The target is a response regulator transcription factor from Prevotella, possibly a single domain of it.

Target sequence: MKRVNFITTINYADCISDQTADLLPFYIKSAKAMDCLVSNRILLIDYHDGYLPYVPDDFPFSNDNVVKDIDYCVKNMFSEVQIKEIREIDSAFYSFLKTLSNEQKTQCILHTDLCMFINGNKTLLHRTITPYVLDVNGDVWLSLCAFTFPSRANTGNAIIKMKRSKCHYQYNNGCWDISTNTELTEIESRILSLSTTGLSAMQIGSFMHLSEATIKSHKQAIFKKLGVLNISEAISYVVDYDLL

Starting 94-residue minibinder: MTEEELIEMAKELKDKIEEMKKSDEDPDPDEILELLVQMLVIAQKLGDSNINSIFSLMSTLTQIMSKGNPSEVAKELGKSMEKIDARMEKFMNS

Predicted complex (target, then binder):
């Protein structure tokens, strides 16, 4: 039995108009432009043909002489356990997208922490995926994918963020549970936001009319809630997961 | 990139958007991408490197490419440019 591509198994030739298909070189050019300008690594994912129309030159497997097959890349980046988790999360995300209008689909962002293994060494990656171009049936043709390599030690759950929403969806064994931003209070969120601008606890306290000691106490509560050790890790986590 | 170069870049972007508002011709996709890339460069120099901003610009691009109306394209670009202008103003006054 031939192994099924975990992203697509269907010939989609009739699902994309010639006019839309003619834009693929432009979408590739656009992804490359973004990748060259930001600290994230940007990929373009083609769900119809199961390949990566764009990868950065310094991405793992650039030396594999244009092997851009998604299954090949995933097999060489992750353990079998992690691959199973990726497939389950991504399948659940695709099912979630089917419940949305086409406009809403392209305003979803999937956030996932993944672990690569290289010679027994773990490397934490934060992966974000957003639907980019849909086919005529409202299924995803192309997604933008971004990777960062966080310095934090903790691994977060997979979440779906809707653009301009404080609510998000937490992954739970094949399903998505709605979650509000109840882990962080409004004061805690404000302290984190001010911390991303480089303000000290004393400066934040002056701005918010609270003592430095009160600000530091709130920071400790934030670290406990996020499972991090310091303000740098807290900032890394909330920036990666877009929780501010 | 120098502060003067950022100001000149923003000025050129505004001029191109205004020219587009007056045109009846369909916008060239490569020109639109170049404008959006320049907006992103300015945003990064002003301290905005959030990945969601990048995805928002790319979503704007797909909406623009689907419309084909120069007036609507210029309107969407103008909204993005207003955010850049506001941040440039704050940056120069600090």
């Amino acid at each position: 039995m031939k192994r099924v591509n975990f992203i697509t198994t269907i010939n989609y030739a009739d699902c994309i108009s010639d006019q839309t298909a003619d834009l693929l070189p432009f979408y590739i050019k656009s992804a490359k432009a973004m990748d060259c300008l930001v600290s994230n690594r940007i990929l373009l994912i083609d769900y119809h043909d199961g390949y990566l129309p764009y990868v950065p030159d310094d991405f793992p497997f650039s030396n594999d002489n244009v092997v851009k097959d998604i299954d090949y890349c995933v097999k060489n980046m992750f353990s079998e356990v992690q691959i199973k988790e990726i497939r389950e999360i991504d399948s659940a995300f695709y099912s979630f997208l089917k419940t949305l209008s086409n406009e809403q689909k392209t305003q979803c962002i999937l956030h996932t922490d993944l672990c690569m293994f290289i010679n027994g060494n773990k490397t934490l990656l934060h992966r974000t995926i957003t639907p980019y171009v849909l086919d005529v049936n409202g299924d995803v043709w192309l997604s933008l994918c971004a990777f960062t390599f966080p310095s934090r030690a903790n691994t977060g759950n997979a979440i779906i963020k809707m653009k301009r929403s404080k609510c998000h969806y937490q992954y739970n064994n094949g399903c998505w549970d709605i979650s509000t931003n109840t882990e962080l209070t409004e004061i805690e969120s404000r302290i984190l936001s001010l911390s991303t601008t480089g303000l000290s606890a004393m400066q934040i306290g002056s701005f918010m009319h609270l003592s430095e000691a009160t600000i530091k106490s709130h920071k400790q509560a934030i670290f406990k809630k996020l499972g991090v050790l310091n303000i740098s890790e807290a900032i890394s986590y909330v920036v990666d997961y877009d929780l501010l | 990139m120098t502060e003067e170069e950022l100001i000149e870049m923003a000025k050129e972007l505004k001029d191109k958007i205004e020219e587009m508002k007056k045109s009846d011709e369909d916008p060239d996709p490569d020109e639109i991408l170049e404008l959006l890339v320049q907006m992103l460069v300015i945003a990064q120099k002003l301290g905005d490197s959030n990945i969601n901003s990048i995805f928002s610009l790319m979503s704007t691009l797909t909406q623009i490419m689907s419309k084909g109306n120069p007036s609507e394209v210029a309107k969407e670009l103008g909204k993005s440019m207003e955010k850049i202008d506001a941040r440039m103003e704050k940056f120069m006054n600090s």

All structures and binding effects here come from computation, not measurement.

## Positions 33 and 40

The predicted binding call for L33R with L40N is a large loss. In the binder's second helix, Leu33 lies against target Phe26, Lys29 and Ser30, and Leu40 against target Leu37. The variant has no reliable pose, plausibly because polar side chains replace hydrophobic packing.

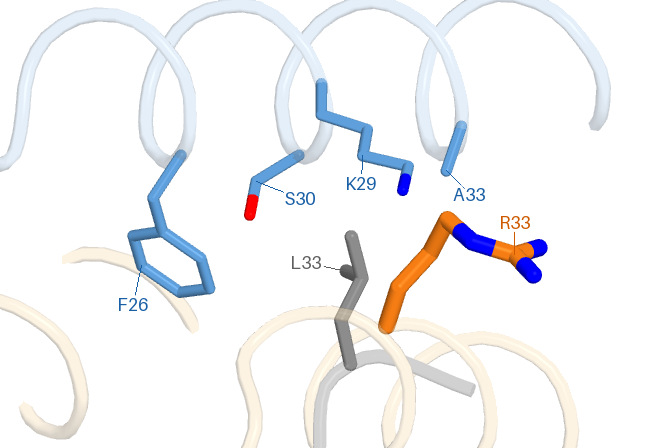
L33R near target Phe26, Lys29, Ser30 and Ala33, with the old side chain gray, the new one orange and target residues blue. Only one of the repeated predictions is pictured each time, with dashes for its possible hydrogen bonds; the description keeps to bonds found in a majority of the models.

## Positions 33 and 44

Predicted binding under L33M and Q44F is severely impaired, with no dependable placement of the binder. Methionine keeps position 33 hydrophobic but alters its shape, while phenylalanine cannot make binder Gln44's hydrogen bond to the target Leu37 backbone. Either could be responsible.

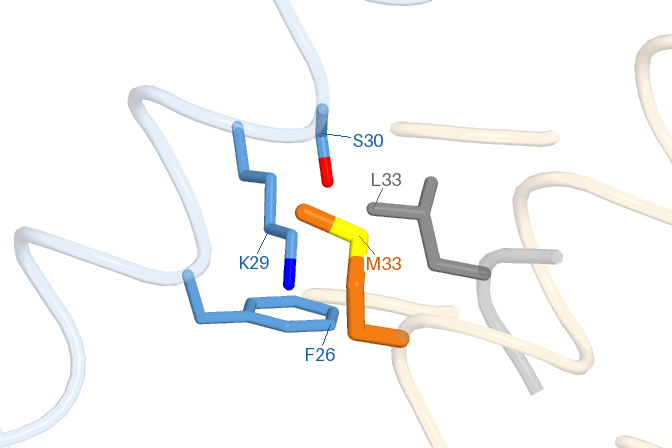
L33M beside target Phe26, Lys29 and Ser30.

## Positions 51 and 61

With I51Y and L61H, binding is expected to fall far below the baseline. In the binder's third helix, Ile51 meets target Asn40 and Ala146, and Leu61 meets target Phe26. The larger, more polar rings may fit poorly, though the pose is too uncertain to tell.

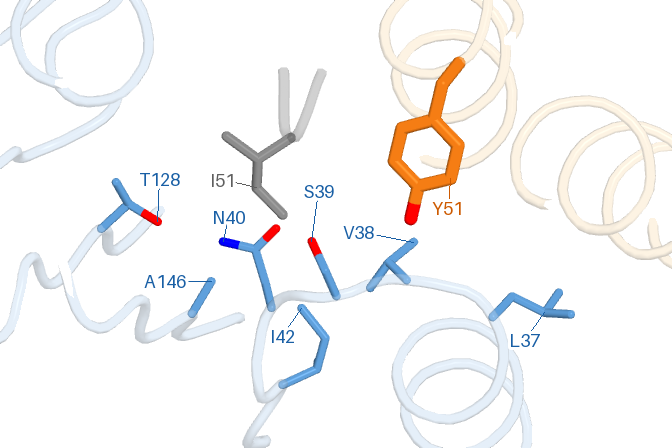
I51Y laid onto the earlier design's pose, near target Val38, Asn40 and Ala146.

## Positions 52 and 62

With N52Y and T62A, the binder is predicted to grip better. Binder Asn52 hydrogen-bonds to target Asp242; tyrosine instead spreads over target Ile109, His111, Thr128 and Asp242 and bonds to the Asp240 backbone. Its ring and hydroxyl seem suited to this mixed surface. Binder Ala62 keeps threonine's contact with target Tyr132 and adds Tyr27. The changes share the credit and both enter the baseline.

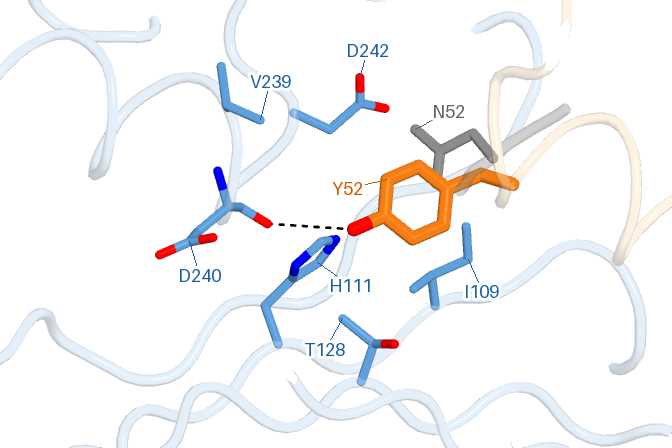
N52Y among target Ile109, His111, Thr128, Asp240 and Asp242.

## Position 51

The computed effect of I51K is a decrease in binding. Binder Ile51 now touches target Met34 and Asn40, but lysine retains only Asn40, and binder Ser59 loses its bond to the target Pro131 backbone. A charged side chain probably suits the greasy Met34 surface poorly.

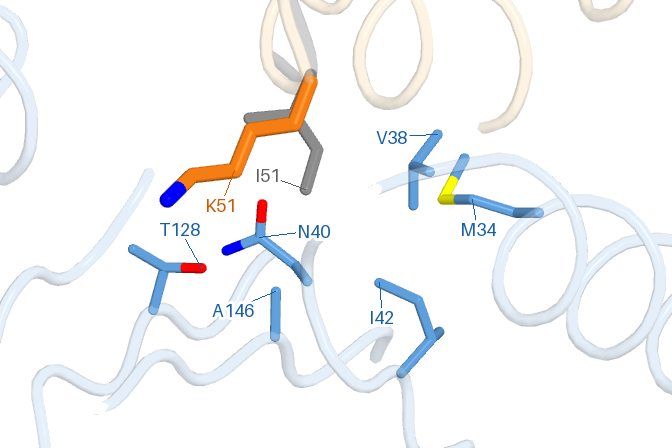
I51K near target Met34, Val38 and Asn40.

## Positions 32 and 66

For I32D with S66N, the prediction is a large loss, and the docking becomes uncertain. Aspartate puts charge where binder Ile32 rests on target Phe26, a likely penalty. Binder Ser66 hydrogen-bonds through its backbone to target Thr20, and asparagine might crowd that approach.

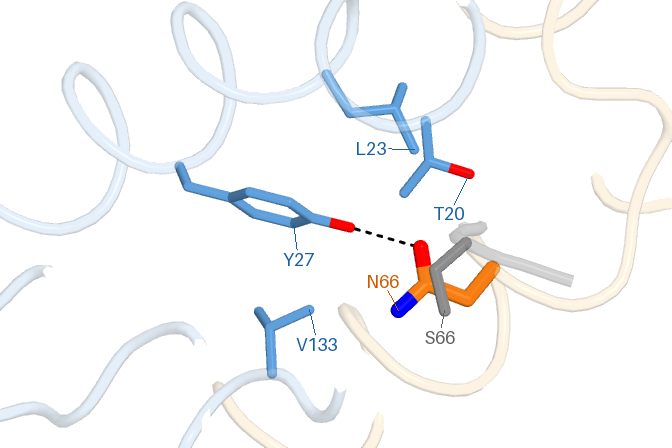
S66N near target Thr20, Leu23 and Tyr27.

## Positions 52 and 55

Modelled binding under Y52H and F55N is badly weakened. Binder His52 only grazes target Asp242, giving up tyrosine's broad contact. Binder Phe55 covers target Met34, Ile42, Thr130, Leu144 and Ala146, whereas asparagine reaches just Ile109 and Thr130. The pose shifts, perhaps because both side chains offer less hydrophobic surface.

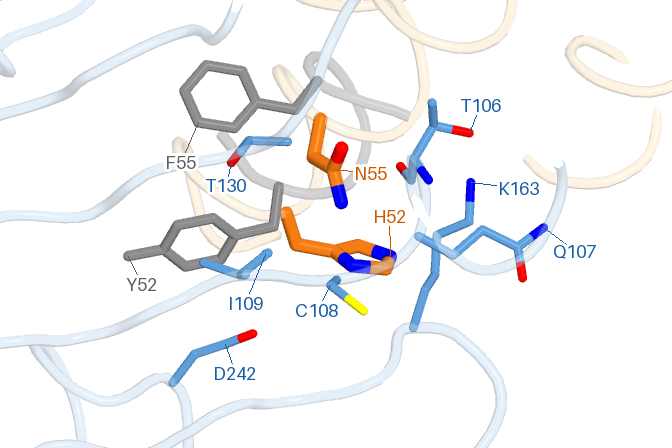
F55N and Y52H with target Ile109, Thr130, Lys163 and Asp242.

## Positions 58 and 68

Binding with M58V and G68H is expected to stay about level. Binder Val58 keeps methionine's contacts with target Met34 and Tyr132 but loses Ser30 and Leu144. In a binder loop, His68 rests on target Gln19, which glycine hardly reaches. The effects may be small or may cancel; neither change is kept.

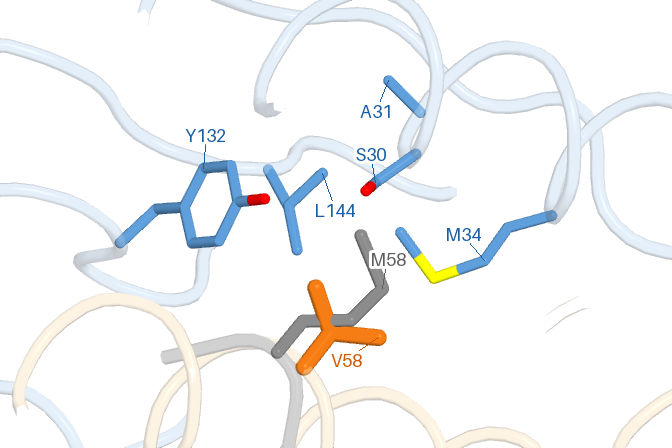
M58V near target Ser30, Met34, Tyr132 and Leu144.

## Position 83

With K83F, the modelled grip is weaker. Binder Lys83, in the fourth helix, sits near target Arg164, so removing its charge might seem helpful. Phenylalanine finds no steady partner, however, and contacts elsewhere are both gained and lost. The local contacts do not explain the result.

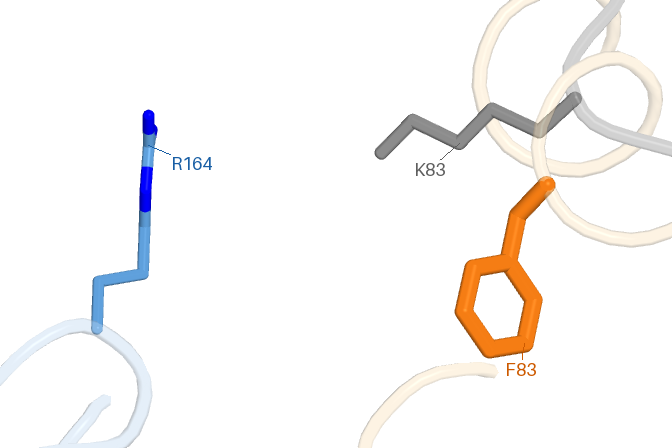
K83F near target Arg164.

## Positions 37 and 40

The predicted effect of V37M with L40M is essentially nil. Binder Val37 only brushes the target, and Met37 makes no lasting contact. Binder Met40 adds target Ala33 and Met34 to Leu37, but the pose shifts and binder Asp30 loses its salt bridge to target Lys29. This looks like an even trade, and the baseline stands.

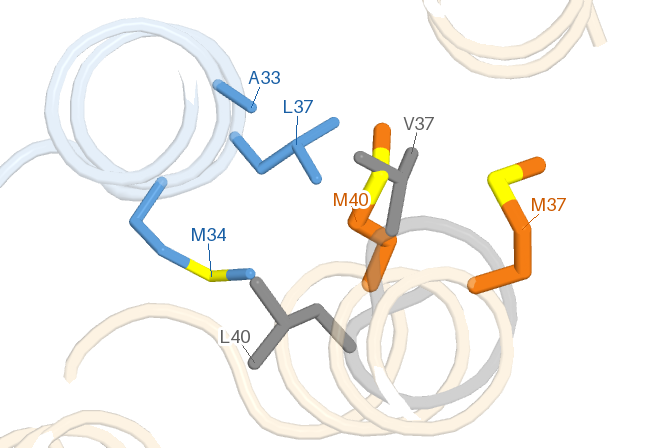
L40M and V37M beside target Ala33, Met34 and Leu37.

## Positions 44 and 55

The computed call for Q44L with F55I is a gain. Binder Leu44 trades glutamine's hydrogen bond for hydrophobic packing on target Leu37. Binder Ile55 touches less than phenylalanine, keeping target Met34 and Thr130, while binder Ile51 gains target Val38. Compact aliphatic side chains may seat the helices better, but their separate contributions are unknown. Both are carried forward.

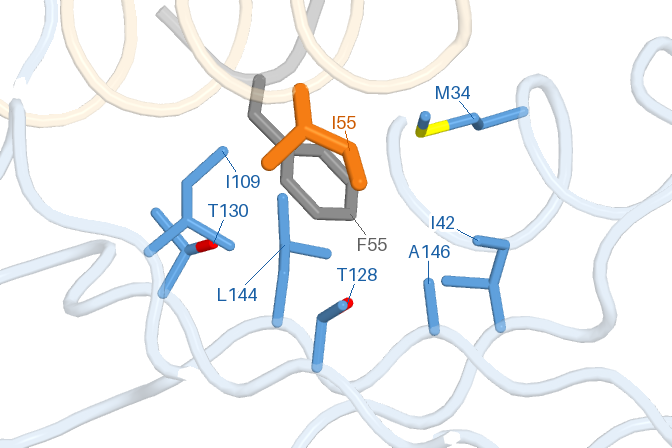
F55I among target Met34, Ile42, Thr130 and Leu144.

## Positions 51 and 55

Predicted binding under I51L and I55V is greatly impaired, leaving no trustworthy pose. Binder Ile51 lies against target Met34, Val38 and Asn40, and binder Ile55 against target Met34 and Thr130. Moving one branch point and removing one carbon are conservative changes, which suggests that shape matters here as well as hydrophobicity.

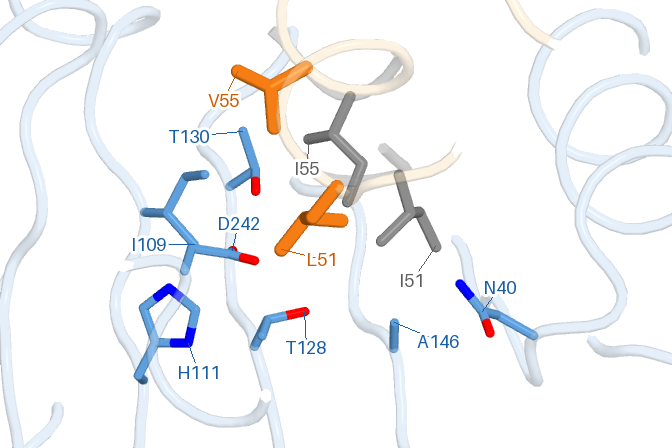
I51L and I55V near target Asn40, Ile109, Thr128 and Thr130.

## Positions 60 and 66

With T60V and S66D, binding is expected to drop steeply, and no convincing complex emerges. Binder Thr60 scarcely reaches target Lys163, while binder Ser66 bonds through its backbone to target Thr20. As with asparagine, a larger residue at 66 accompanies a large loss, but neither variant isolates it.

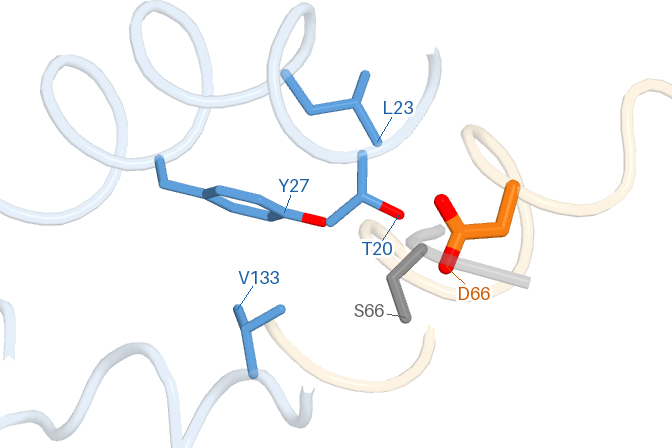
S66D near target Thr20, Leu23 and Tyr27.

## Position 62

With A62L, the binder is predicted to hold far less well. Leucine adds target Phe26 to alanine's partners, Tyr27 and Tyr132, but the backbone hydrogen bonds from binder positions 62 and 66 disappear. Binder Ile51 and Ile54 also lose target Met34. The extra bulk probably props the helix away.

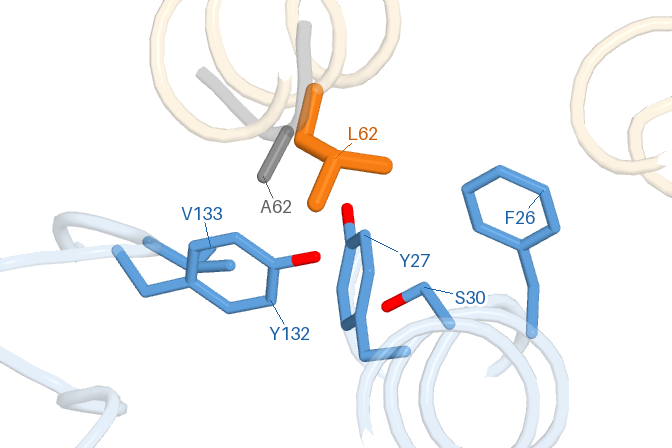
A62L among target Phe26, Tyr27 and Tyr132.

## Position 56

The computed change in binding for S56R is an increase. Binder Ser56 contacts only target Lys163. Arginine lies along target Gln107, Ile109 and Lys163 and hydrogen-bonds to the Gln107 and Lys161 backbones. Its reach and hydrogen-bond donors apparently outweigh the nearby positive charge, and it joins the baseline.

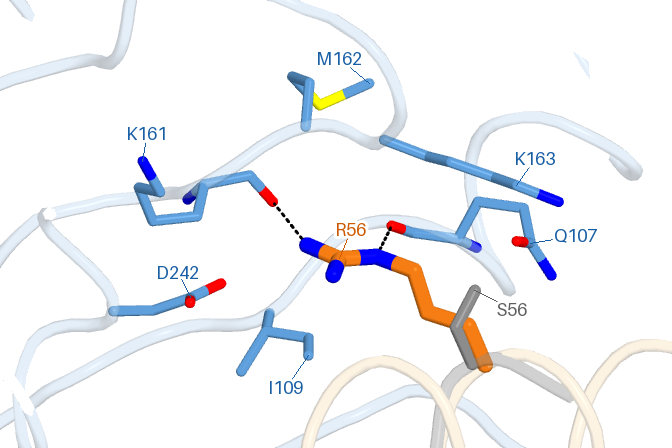
S56R with target Gln107, Ile109, Lys161 and Lys163.

## Positions 51 and 59

Modelled binding under I51K and S59A is impaired. Binder Lys51 bonds to target Asn40 but gives up Met34 and Val38, echoing the earlier lysine. Binder Ala59 still touches target Thr106 and Tyr132, but lacks serine's hydrogen bonds to Thr106 and Gln107. Since lysine alone was already unfavorable, alanine's cost is unclear.

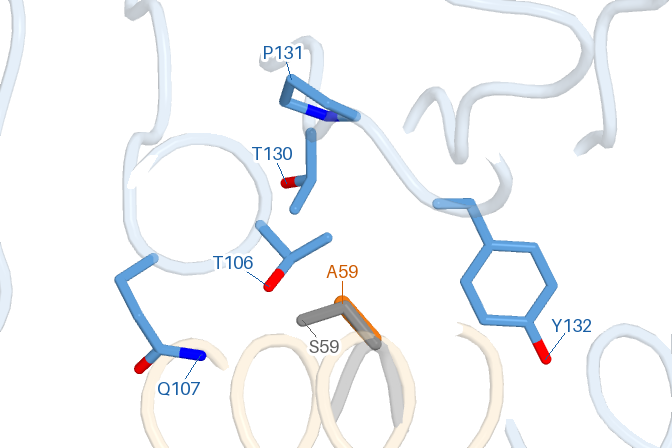
S59A near target Thr106, Gln107 and Tyr132.

## Positions 54 and 56

Binding with I54M and R56S is expected to roughly match the baseline. Binder Ser56 loses arginine's network and just skims target Lys163. Binder Met54 touches target Met34 as isoleucine does, while binder Met58 regains target Tyr132. That packing may compensate, or arginine's advantage may be less secure than it looked. Neither change is kept.

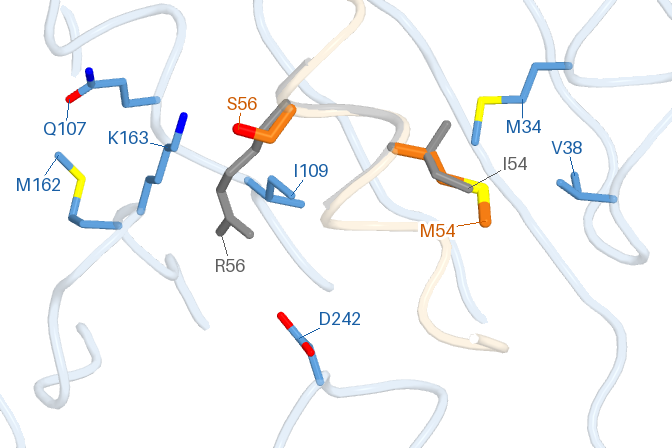
R56S and I54M with target Met34, Gln107, Ile109 and Lys163.

## What this target wants

The best design carries Q44L, N52Y, F55I, S56R and T62A. It is predicted to bind far better than the start, with a confidently modelled interface.

Final sequence: MTEEELIEMAKELKDKIEEMKKSDEDPDPDEILELLVQMLVIALKLGDSNIYSIIRLMSTLAQIMSKGNPSEVAKELGKSMEKIDARMEKFMNS

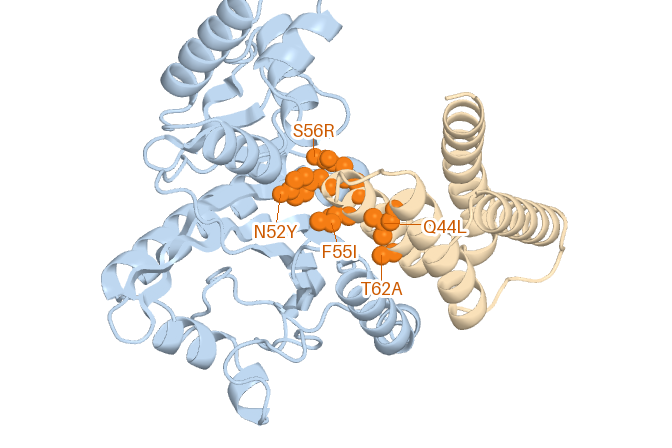
The final complex, with the target pale blue, the binder pale orange and side chains that differ from the start as orange spheres.

The predictions favor two helices with well-fitted hydrophobic faces. On the binder's second helix, Ile32 and Leu33 cover target Phe26, Leu40, Val41 and Leu44 surround target Leu37, and Asp30 pairs with target Lys29. On the third, they favor isoleucines at 51 and 55 against target Met34, tyrosine at 52 reaching from target Ile109 to Asp240, and, less certainly, arginine at 56 for the target's Gln107 and Lys161 backbones. Binder position 62 appears to need a small residue against target Tyr27 and Tyr132, and serine remains the safer choice at 59 and 66. Positions 37, 40, 54, 58 and 68 accept some paired changes without predicted benefit.

The single changes argue against lysine at binder position 51, bulk at 62 and phenylalanine at 83. The paired ones caution against polar residues in the hydrophobic patches and against reshaping 51 and 55 together. Touching more of the target does not by itself improve predicted binding.